# Reading the interface of a minibinder for a PadR regulator

The target is a bacterial transcription regulator PadR N-terminal domain-containing protein: MPRLTRPTALVLLALARGLRHGFDVLDATGLESGTVYPILRRLEDAGLVRSHWEPVTESRDAGRPPRRYYELTGAGAEAVREARRRHPDAVEVFAPKGAPGGTPHPA

The starting binder has 94 residues: EPPPYTEAERERYLAMSFDEFLAFMRNDPYVRKFALAIDESDAKALYRHVMRRLERNRGKKAKRSLAALIARLFAQAYDGEPPEDEDEDEDEDQ

Modelled complex:
């Protein structure tokens, strides 16, 4: 299992919210790309995350290369529980209390 | 390849609205193909990420132009290309 550091916890929590694409994870976590993508690779190597490309028909219709999507495995869901326990400050990032009328940006 | 952005350029970029950011990408020869293909949701997420990165790195010497930074972000997100050695020193996952 990869080290459960705060950045790793942020990535796991973003995926637990249903974010699947790298831009969405970067946006939600505020982490740099040079941090997020190696974490995703390590989580996938450890069996906590799996990835796939969107169907070619969808990317062709949009005129762009295929997006890479990520999702938690069952073991990943257990790692999320540990992340919440070990990093309550990371949980706060995804659960703003009494937030002002600011708008979270949709993914 | 254009040179790394200066502190003066950083402040100019930080002042860009989302629409100005889109125009920047569409007019840049290295990234316009991505800008023409990106949907609005992805473009907004990218814009916010870039602005946070510019703000977070105030006072640090830039390693790349803004266009090169954007091109690398596209490659990582769409092509699965691993990041080159950059900006991993702020997080403790290494």
């Amino acid at each position: 299992m990869p080290r459960l550091t705060r950045p790793t916890a942020l990535v796991l929590l973003a995926l637990a919210r249903g974010l699947r694409h790298g831009f969405d994870v970067l946006d939600a976590t505020g982490l740099e790309s040079g941090t997020v993508y190696p974490i995703l690779r390590r989580l996938e190597d450890a069996g906590l995350v799996r990835s796939h490309w969107e169907p070619v028909t969808e990317s062709r219709d949009a005129g762009r290369p295929p997006r890479r999507y990520y999702e938690l495995t069952g073991a990943g869901a257990e790692a999320v529980r540990e992340a919440r326990r070990r990093h309550p400050d990371a949980v706060e990032v995804f659960a703003p209390k009494g937030a002002p009328g600011g708008t979270p940006h949709p993914a | 390849e254009p040179p790394p952005y200066t502190e003066a350029e950083r402040e100019r970029y930080l002042a860009m609205s989302f629409d100005e950011f889109l125009a920047f990408m569409r007019n840049d020869p290295y990234v316009r193909k991505f800008a023409l293909a990106i949907d609005e949701s992805d473009a907004k997420a990218l814009y916010r990420h870039v602005m946070r990165r510019l703000e977070r790195n105030r006072g640090k010497k830039a390693k790349r132009s803004l266009a090169a930074l954007i091109a690398r972000l596209f490659a990582q997100a769409y092509d699965g290309e691993p990041p080159e050695d950059e900006d991993e020193d702020e997080d403790e996952d290494q």

Binder helix 4 lies along target Phe23, Asp27 and Glu32, while helix 5 reaches the target loop from Arg64 to Arg67. All structures and binding effects here are predicted, not measured. Each candidate makes replacements in the working design, the best binder so far. Residues belong to the binder unless marked as the target's.

## Helices 4 and 5

Do Arg53Asp, Asp79Ser and Glu86Gln tend to improve or spoil binding? Arg53 grazes target Glu32 and Ser33, Asp79 target Trp53, and Glu86 target Gly34.

They improve predicted binding and are carried forward. The binder shifts, Ser79 settles against target Trp53, and positions 53 and 86 make no lasting contact. Shedding a charge beside the aromatic ring may help, though no replacement is tested alone.

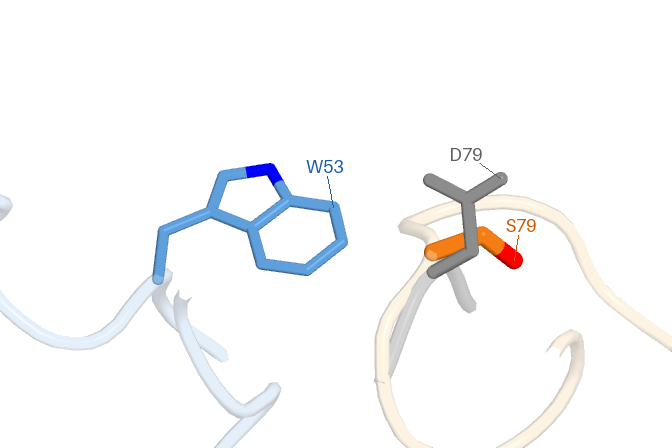
Asp79Ser beside target Trp53, with the old side chain gray, the new one orange and target residues blue. Only one of the repeated predictions is pictured each time, with dashes for its possible hydrogen bonds; the description keeps to bonds found in a majority of the models.

Do Asp53His, Ala75Lys and Ala77Gly sacrifice binding strength? Only Ala77 has steady contacts, touching target His21 and Phe23 and hydrogen-bonding through its backbone to target His21 and Arg68.

No, predicted strength improves greatly, and this becomes the working design. His53 and the unchanged Asn57 hydrogen-bond to target Glu32, Gly77 keeps the backbone bonds, and Lys75 has no steady partner. Exchanging an acid for a hydrogen-bond donor near a glutamate plausibly contributes.

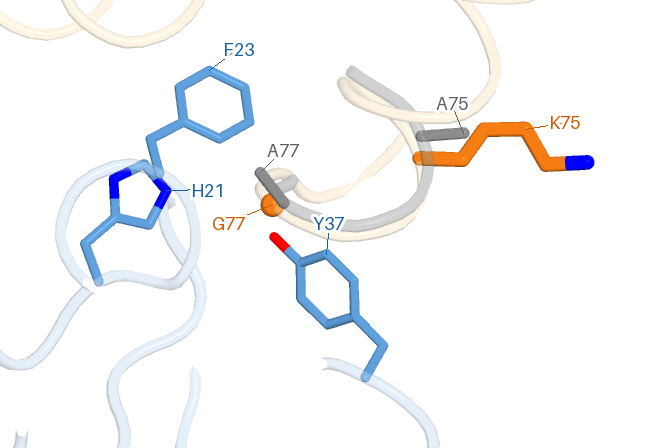
Ala77Gly and Ala75Lys, with target His21, Phe23 and Tyr37.

Do Ala45Pro, His49Ala and Ser79Arg raise, lower or preserve binding? Ala45 meets target Phe23 and Asp27; His49, target Leu26, Glu32 and Ser33; and Ser79, target Trp53 and Pro66.

They lower it sharply in the prediction. In a shifted pose, Pro45 keeps its neighbours, Ala49 only brushes target Leu26, and Arg79 retains target Trp53 but loses a backbone bond to target Pro66. Proline may strain helix 4, while alanine probably leaves the histidine's space unfilled.

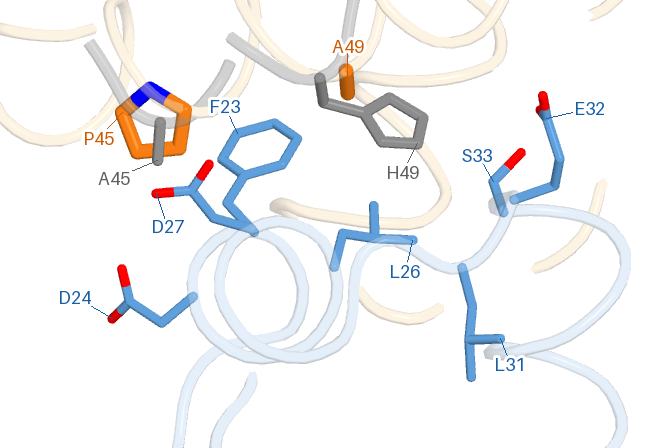
Ala45Pro and His49Ala, with target Phe23, Leu26, Asp27 and Glu32.

What is the effect of Ile38Glu, Leu73Arg and Tyr78Arg? Ile38 and Leu73 skim target Phe23, while Tyr78 rests against target His21, Phe23, Pro65 and Arg67.

Strongly negative, as modelled. No reliable bound arrangement emerges, so new contacts cannot be read. Surrounding target Phe23 with charges in place of largely nonpolar side chains may be the cost.

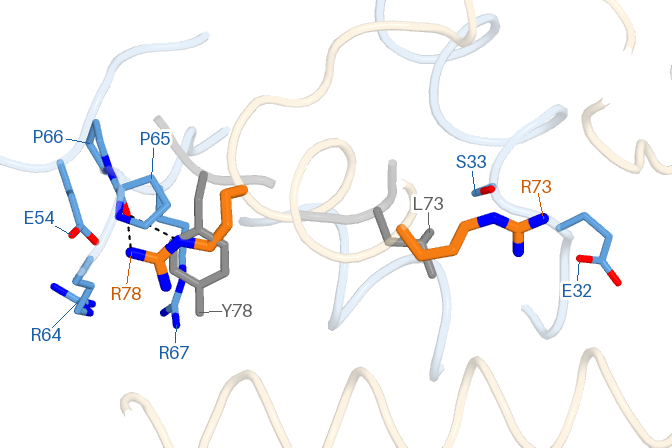
Tyr78Arg and Leu73Arg, with target Ser33, Arg64, Pro65 and Arg67.

## Around target Phe23 and Arg67

Could Ala37Met, Asp42Glu and Ser79Asn boost binding? Ala37 touches target Arg64, Asp42 lies on target Phe23 and forms a salt bridge with target Arg67, and Ser79 meets target Trp53 and Pro66.

No, binding is expected to fall steeply. Met37 reaches target Arg64 and Pro65, and the backbone of Asn79 bonds to target Arg68. Glu42 keeps the salt bridge but leaves target Phe23 as the binder moves, suggesting that length matters here as well as charge.

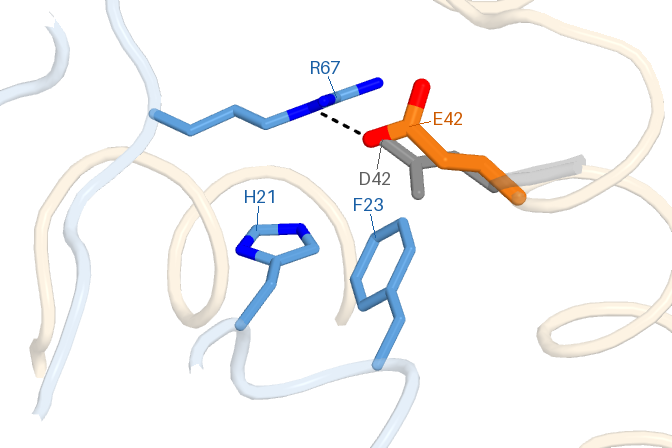
Asp42Glu, with target His21, Phe23 and Arg67.

Following Leu46Met, Ala67Pro and Phe74Tyr, how does the candidate compare with the working design? Leu46 sits against target Phe23, Phe74 grazes it, and Ala67 has no steady contact.

It is predicted to bind better and becomes the working design. Met46 stays on target Phe23, Tyr74 meets target Pro65, and Pro67 remains unengaged. The pose adjusts, giving Ile38 a backbone bond to target Gly63 and Asp42 a salt bridge to target Arg64, while Gly77 loses its backbone bonds. A closer fit to that target loop may explain the gain.

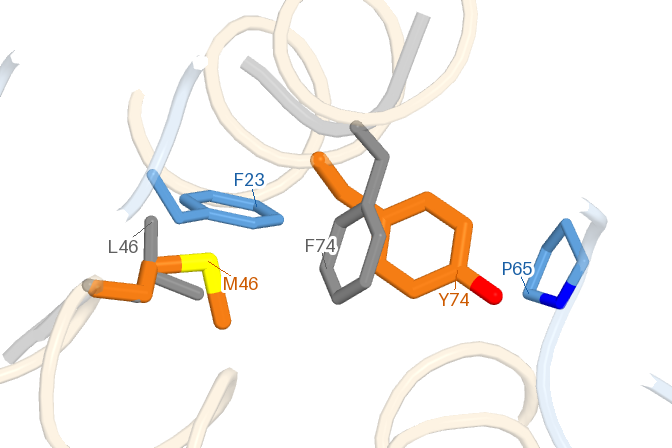
Phe74Tyr and Leu46Met, with target Phe23 and Pro65.

Do Tyr74Phe, Ser79Phe and Gln86Glu tend to help or spoil binding? Tyr74 touches target Pro65, the Ser79 backbone bonds to target Arg68, and Gln86 has no regular partner.

They tend to spoil it in the prediction. Phe74 still meets target Pro65, Phe79 only skims target Trp53, and Glu86 stays free. The Ser79 bond disappears, as do the links from Ile38 to target Gly63 and Asp42 to target Arg64, which may account for the decline.

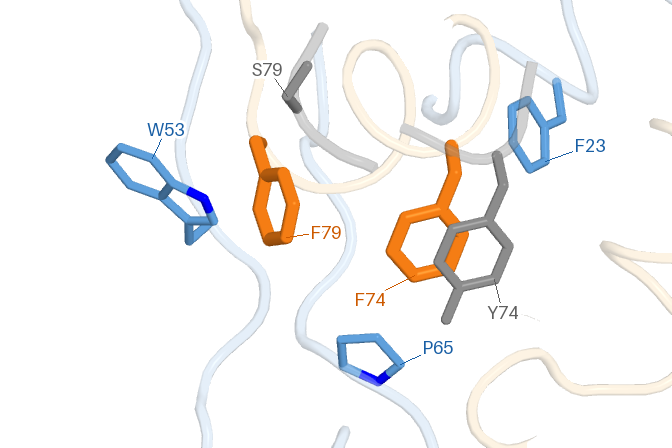
Tyr74Phe and Ser79Phe, with target Phe23, Trp53 and Pro65.

Is binding strength sacrificed by Asp42Leu, Gly80Glu and Gln86Met? Asp42 now touches target Phe23, hydrogen-bonds to target His21 and pairs with target Arg64 and Arg67. Gly80 brushes target Tyr37, Arg68 and Tyr70, and Gln86 is unengaged.

Yes, much predicted strength is lost. Neither Glu80 nor Met86 finds a steady partner. Leu42 fits against target His21, Phe23 and Arg67 but cannot supply the hydrogen bond or salt bridges, a likely source of the loss.

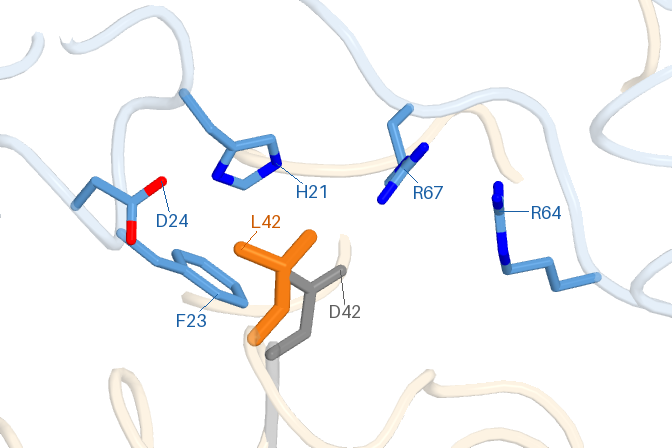
Asp42Leu, with target His21, Phe23, Arg64 and Arg67.

Will Ala37Ser, Asp42Glu and Gly80Lys raise, lower or preserve binding? Ala37 and Gly80 make only glancing contacts, while Asp42 engages target His21, Phe23, Arg64 and Arg67.

They lower computed binding substantially. Ser37 remains marginal and Lys80 reaches target Trp53. Glu42 retains only target Arg67, and Asp39 loses target Arg64. As before, the longer acid seems a poor fit.

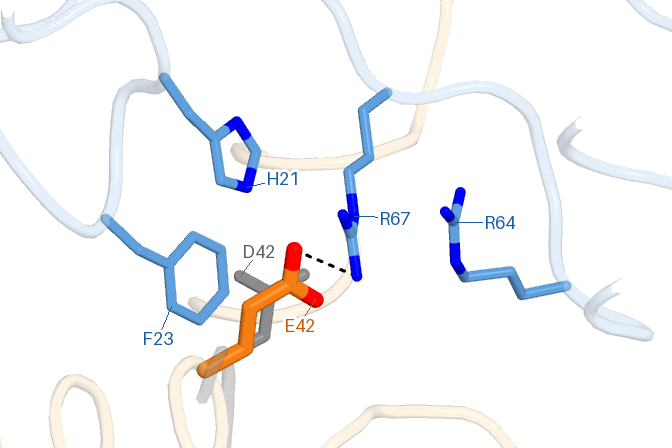
Asp42Glu among target His21, Phe23, Arg64 and Arg67.

What effect do Asp42His, Arg48Ile and Arg52His have? Asp42 pairs with target Arg64 and Arg67, Arg48 pairs with target Asp27, and Arg52 touches target Gly30.

A strongly negative one is predicted, and the binder cannot be placed reliably. Removing complementary charges at separate points along helix 4 is a plausible cause.

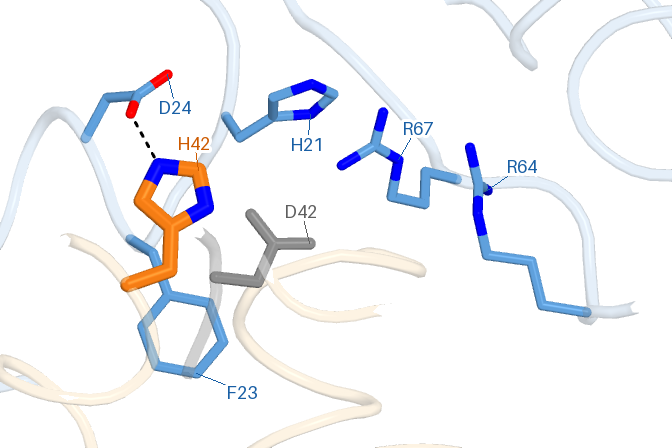
Asp42His, with target His21, Phe23, Arg64 and Arg67.

## The binder's tail and the target's Arg64 loop

Could Arg52Asn, Glu90Asp and Asp91Tyr strengthen binding? Arg52 touches target Gly30, Glu90 touches target Gly34, and Asp91 hydrogen-bonds to target Thr35 and the backbone of target Glu32.

No, they are expected to reduce it. None of the new residues holds a steady contact. A small carboxylate accepts hydrogen bonds well, and bulky tyrosine probably cannot take its place in the tail.

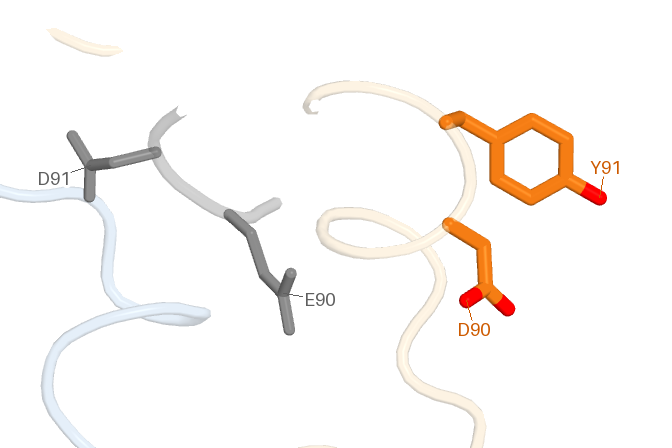
Asp91Tyr and Glu90Asp, with the old binder laid onto the new pose and no target residue close enough to draw.

After Asp39Pro, Asn57Arg and Tyr74Phe, how does binding compare? Asp39 forms salt bridges with target Arg64 and Arg67, Asn57 grazes target Glu32, and Tyr74 meets target Pro65.

The candidate is modelled to bind worse than the working design. Phe74 keeps its contact and Arg57 finds none. Pro39 touches target Arg64 without balancing its charge, and Asp42 also loses its bridge to that arginine, so weaker charge pairing is a likely reason.

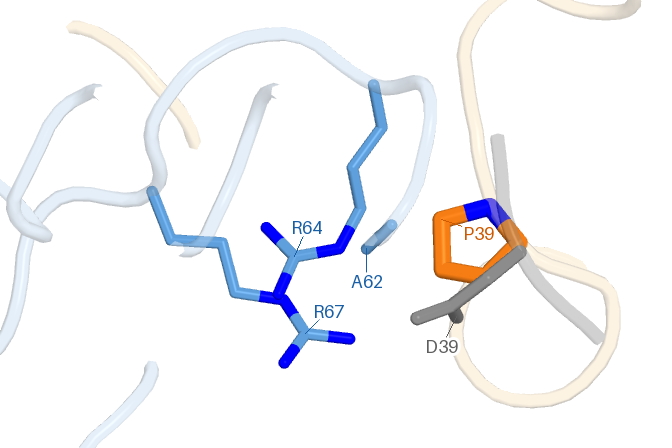
Asp39Pro, with target Ala62, Arg64 and Arg67.

Would Tyr78Arg, Asp89Asn and Glu90Ser improve or spoil binding? Tyr78 nestles among target Phe23, Arg64, Pro65 and Arg67, while Asp89 and Glu90 contact target Gly34.

They spoil predicted binding badly. Arg78 hydrogen-bonds to the backbone of target Pro65 but brings positive charge beside target Arg64 and Arg67. Asn89 lets go of target Gly34, and Ser90 hardly reaches it. Repulsion and a looser tail may both contribute.

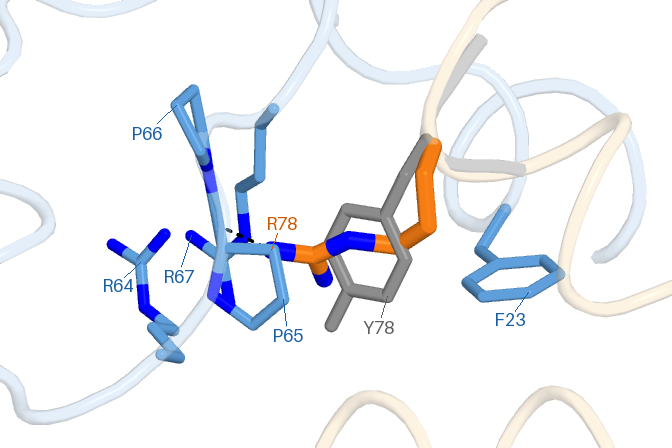
Tyr78Arg, with target Phe23, Arg64, Pro65 and Arg67.

## The helix faces and their flanking loops

Do Met46Glu, Gly77Lys and Pro82Gln cost binding strength? Met46 rests on target Phe23, Gly77 skims target Phe23 and Tyr37, and Pro82 lies against target Tyr37, Pro38 and Arg41.

Yes, the predicted cost is large, and no dependable complex results. Charged or polar side chains may be poorly accommodated against these target rings.

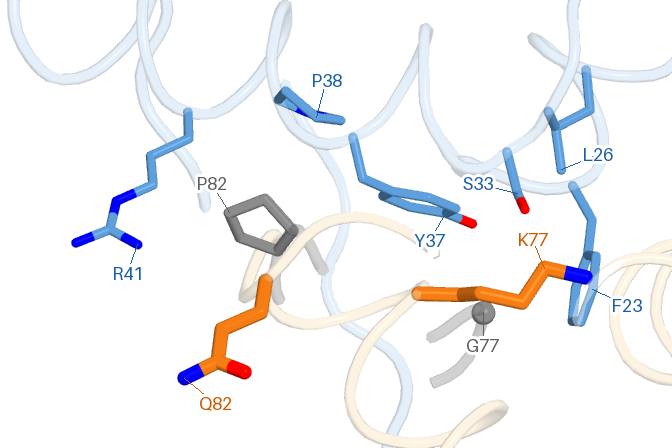
Gly77Lys and Pro82Gln, with target Phe23, Tyr37, Pro38 and Arg41.

Is binding raised, lowered or preserved by Arg48Leu, Tyr74Phe and Tyr78Arg? Arg48 pairs with target Asp27, both tyrosines touch target Pro65, and Tyr78 also meets target Phe23, Arg64 and Arg67.

It is greatly lowered in the prediction, with the binder's position left uncertain. Leucine cannot form the salt bridge, and Arg78 may again be repelled by the target's arginines.

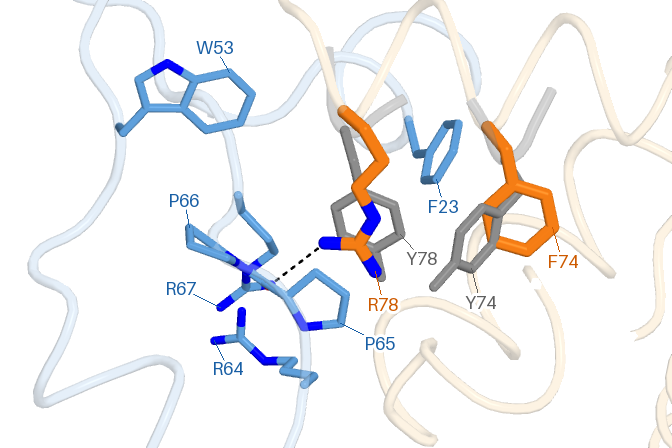
Tyr78Arg and Tyr74Phe, with target Phe23, Arg64, Pro65 and Arg67.

What do Asp39Leu, Tyr74Pro and Gln86Glu do to binding? Asp39 pairs with target Arg64 and Arg67, Tyr74 lies on target Pro65, and Gln86 has no steady partner.

The computed effect is strongly negative. Leu39 touches both arginines without salt bridges, Pro74 merely brushes target Phe23, and Glu86 stays free. Lost charge pairing may combine with distortion of helix 5 by proline.

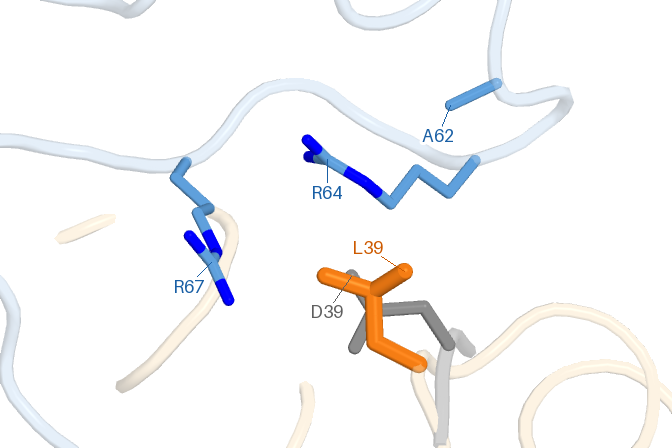
Asp39Leu, with target Ala62, Arg64 and Arg67.

Could Ile38Tyr, His49Lys and Leu73Met boost affinity? The Ile38 backbone bonds to target Gly63, His49 rests on target Leu26 and Glu32, and Leu73 grazes target Phe23 and Ser33.

No, predicted affinity drops greatly. Without a trustworthy bound arrangement, the contacts cannot explain why.

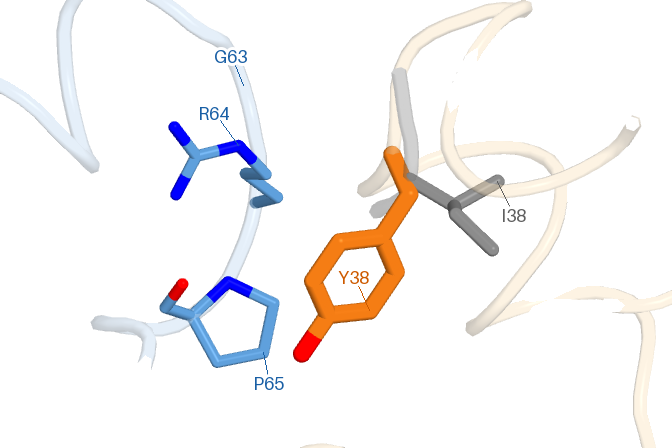
Ile38Tyr, with the candidate laid onto the working design's pose beside target Gly63, Arg64 and Pro65.

## The whole interface

The best design overall is the working design completed by Leu46Met, Ala67Pro and Phe74Tyr: EPPPYTEAERERYLAMSFDEFLAFMRNDPYVRKFALAIDESDAKAMYRHVMRHLERNRGKKAKRSLPALIARLYKQGYSGEPPEDQDEDEDEDQ

Relative to the start, it also carries Arg53His, Ala75Lys, Ala77Gly, Asp79Ser and Glu86Gln. It is predicted to bind far better, with a confidently modelled interface.

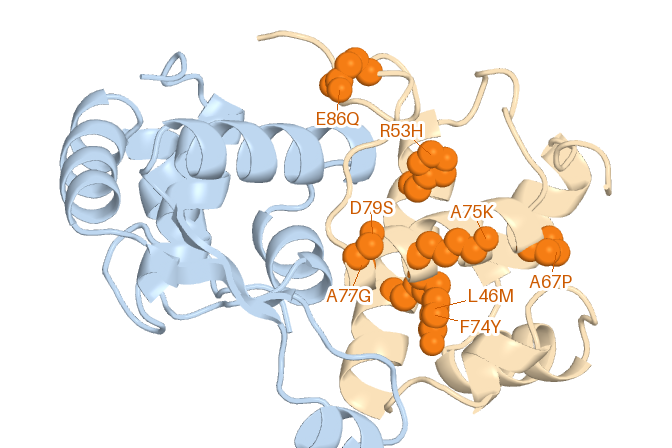
The final complex, with the target pale blue, the binder pale orange and side chains that differ from the start as orange spheres.

Because replacements come in groups, preferences at single positions are inferences. The predictions favor short acids, Asp39 and Asp42, facing target Arg64 and Arg67. They favor Ala45, Met46 and Tyr78 as uncharged cover for target Phe23, with Tyr74 against target Pro65 and small residues at 77 and 79. Along helix 4, Arg48 complements target Asp27, while His49, His53 and Arg56 suit target Glu32. In the tail, Pro82 fits against target Tyr37, and Asp91 hydrogen-bonds to target Thr35.

The predictions disfavor lengthening or neutralizing Asp42, removing the acid at 39 or 91, placing arginine at 78, swapping the nonpolar side chains around target Phe23 for charged ones, and putting proline at helical positions 45 or 74.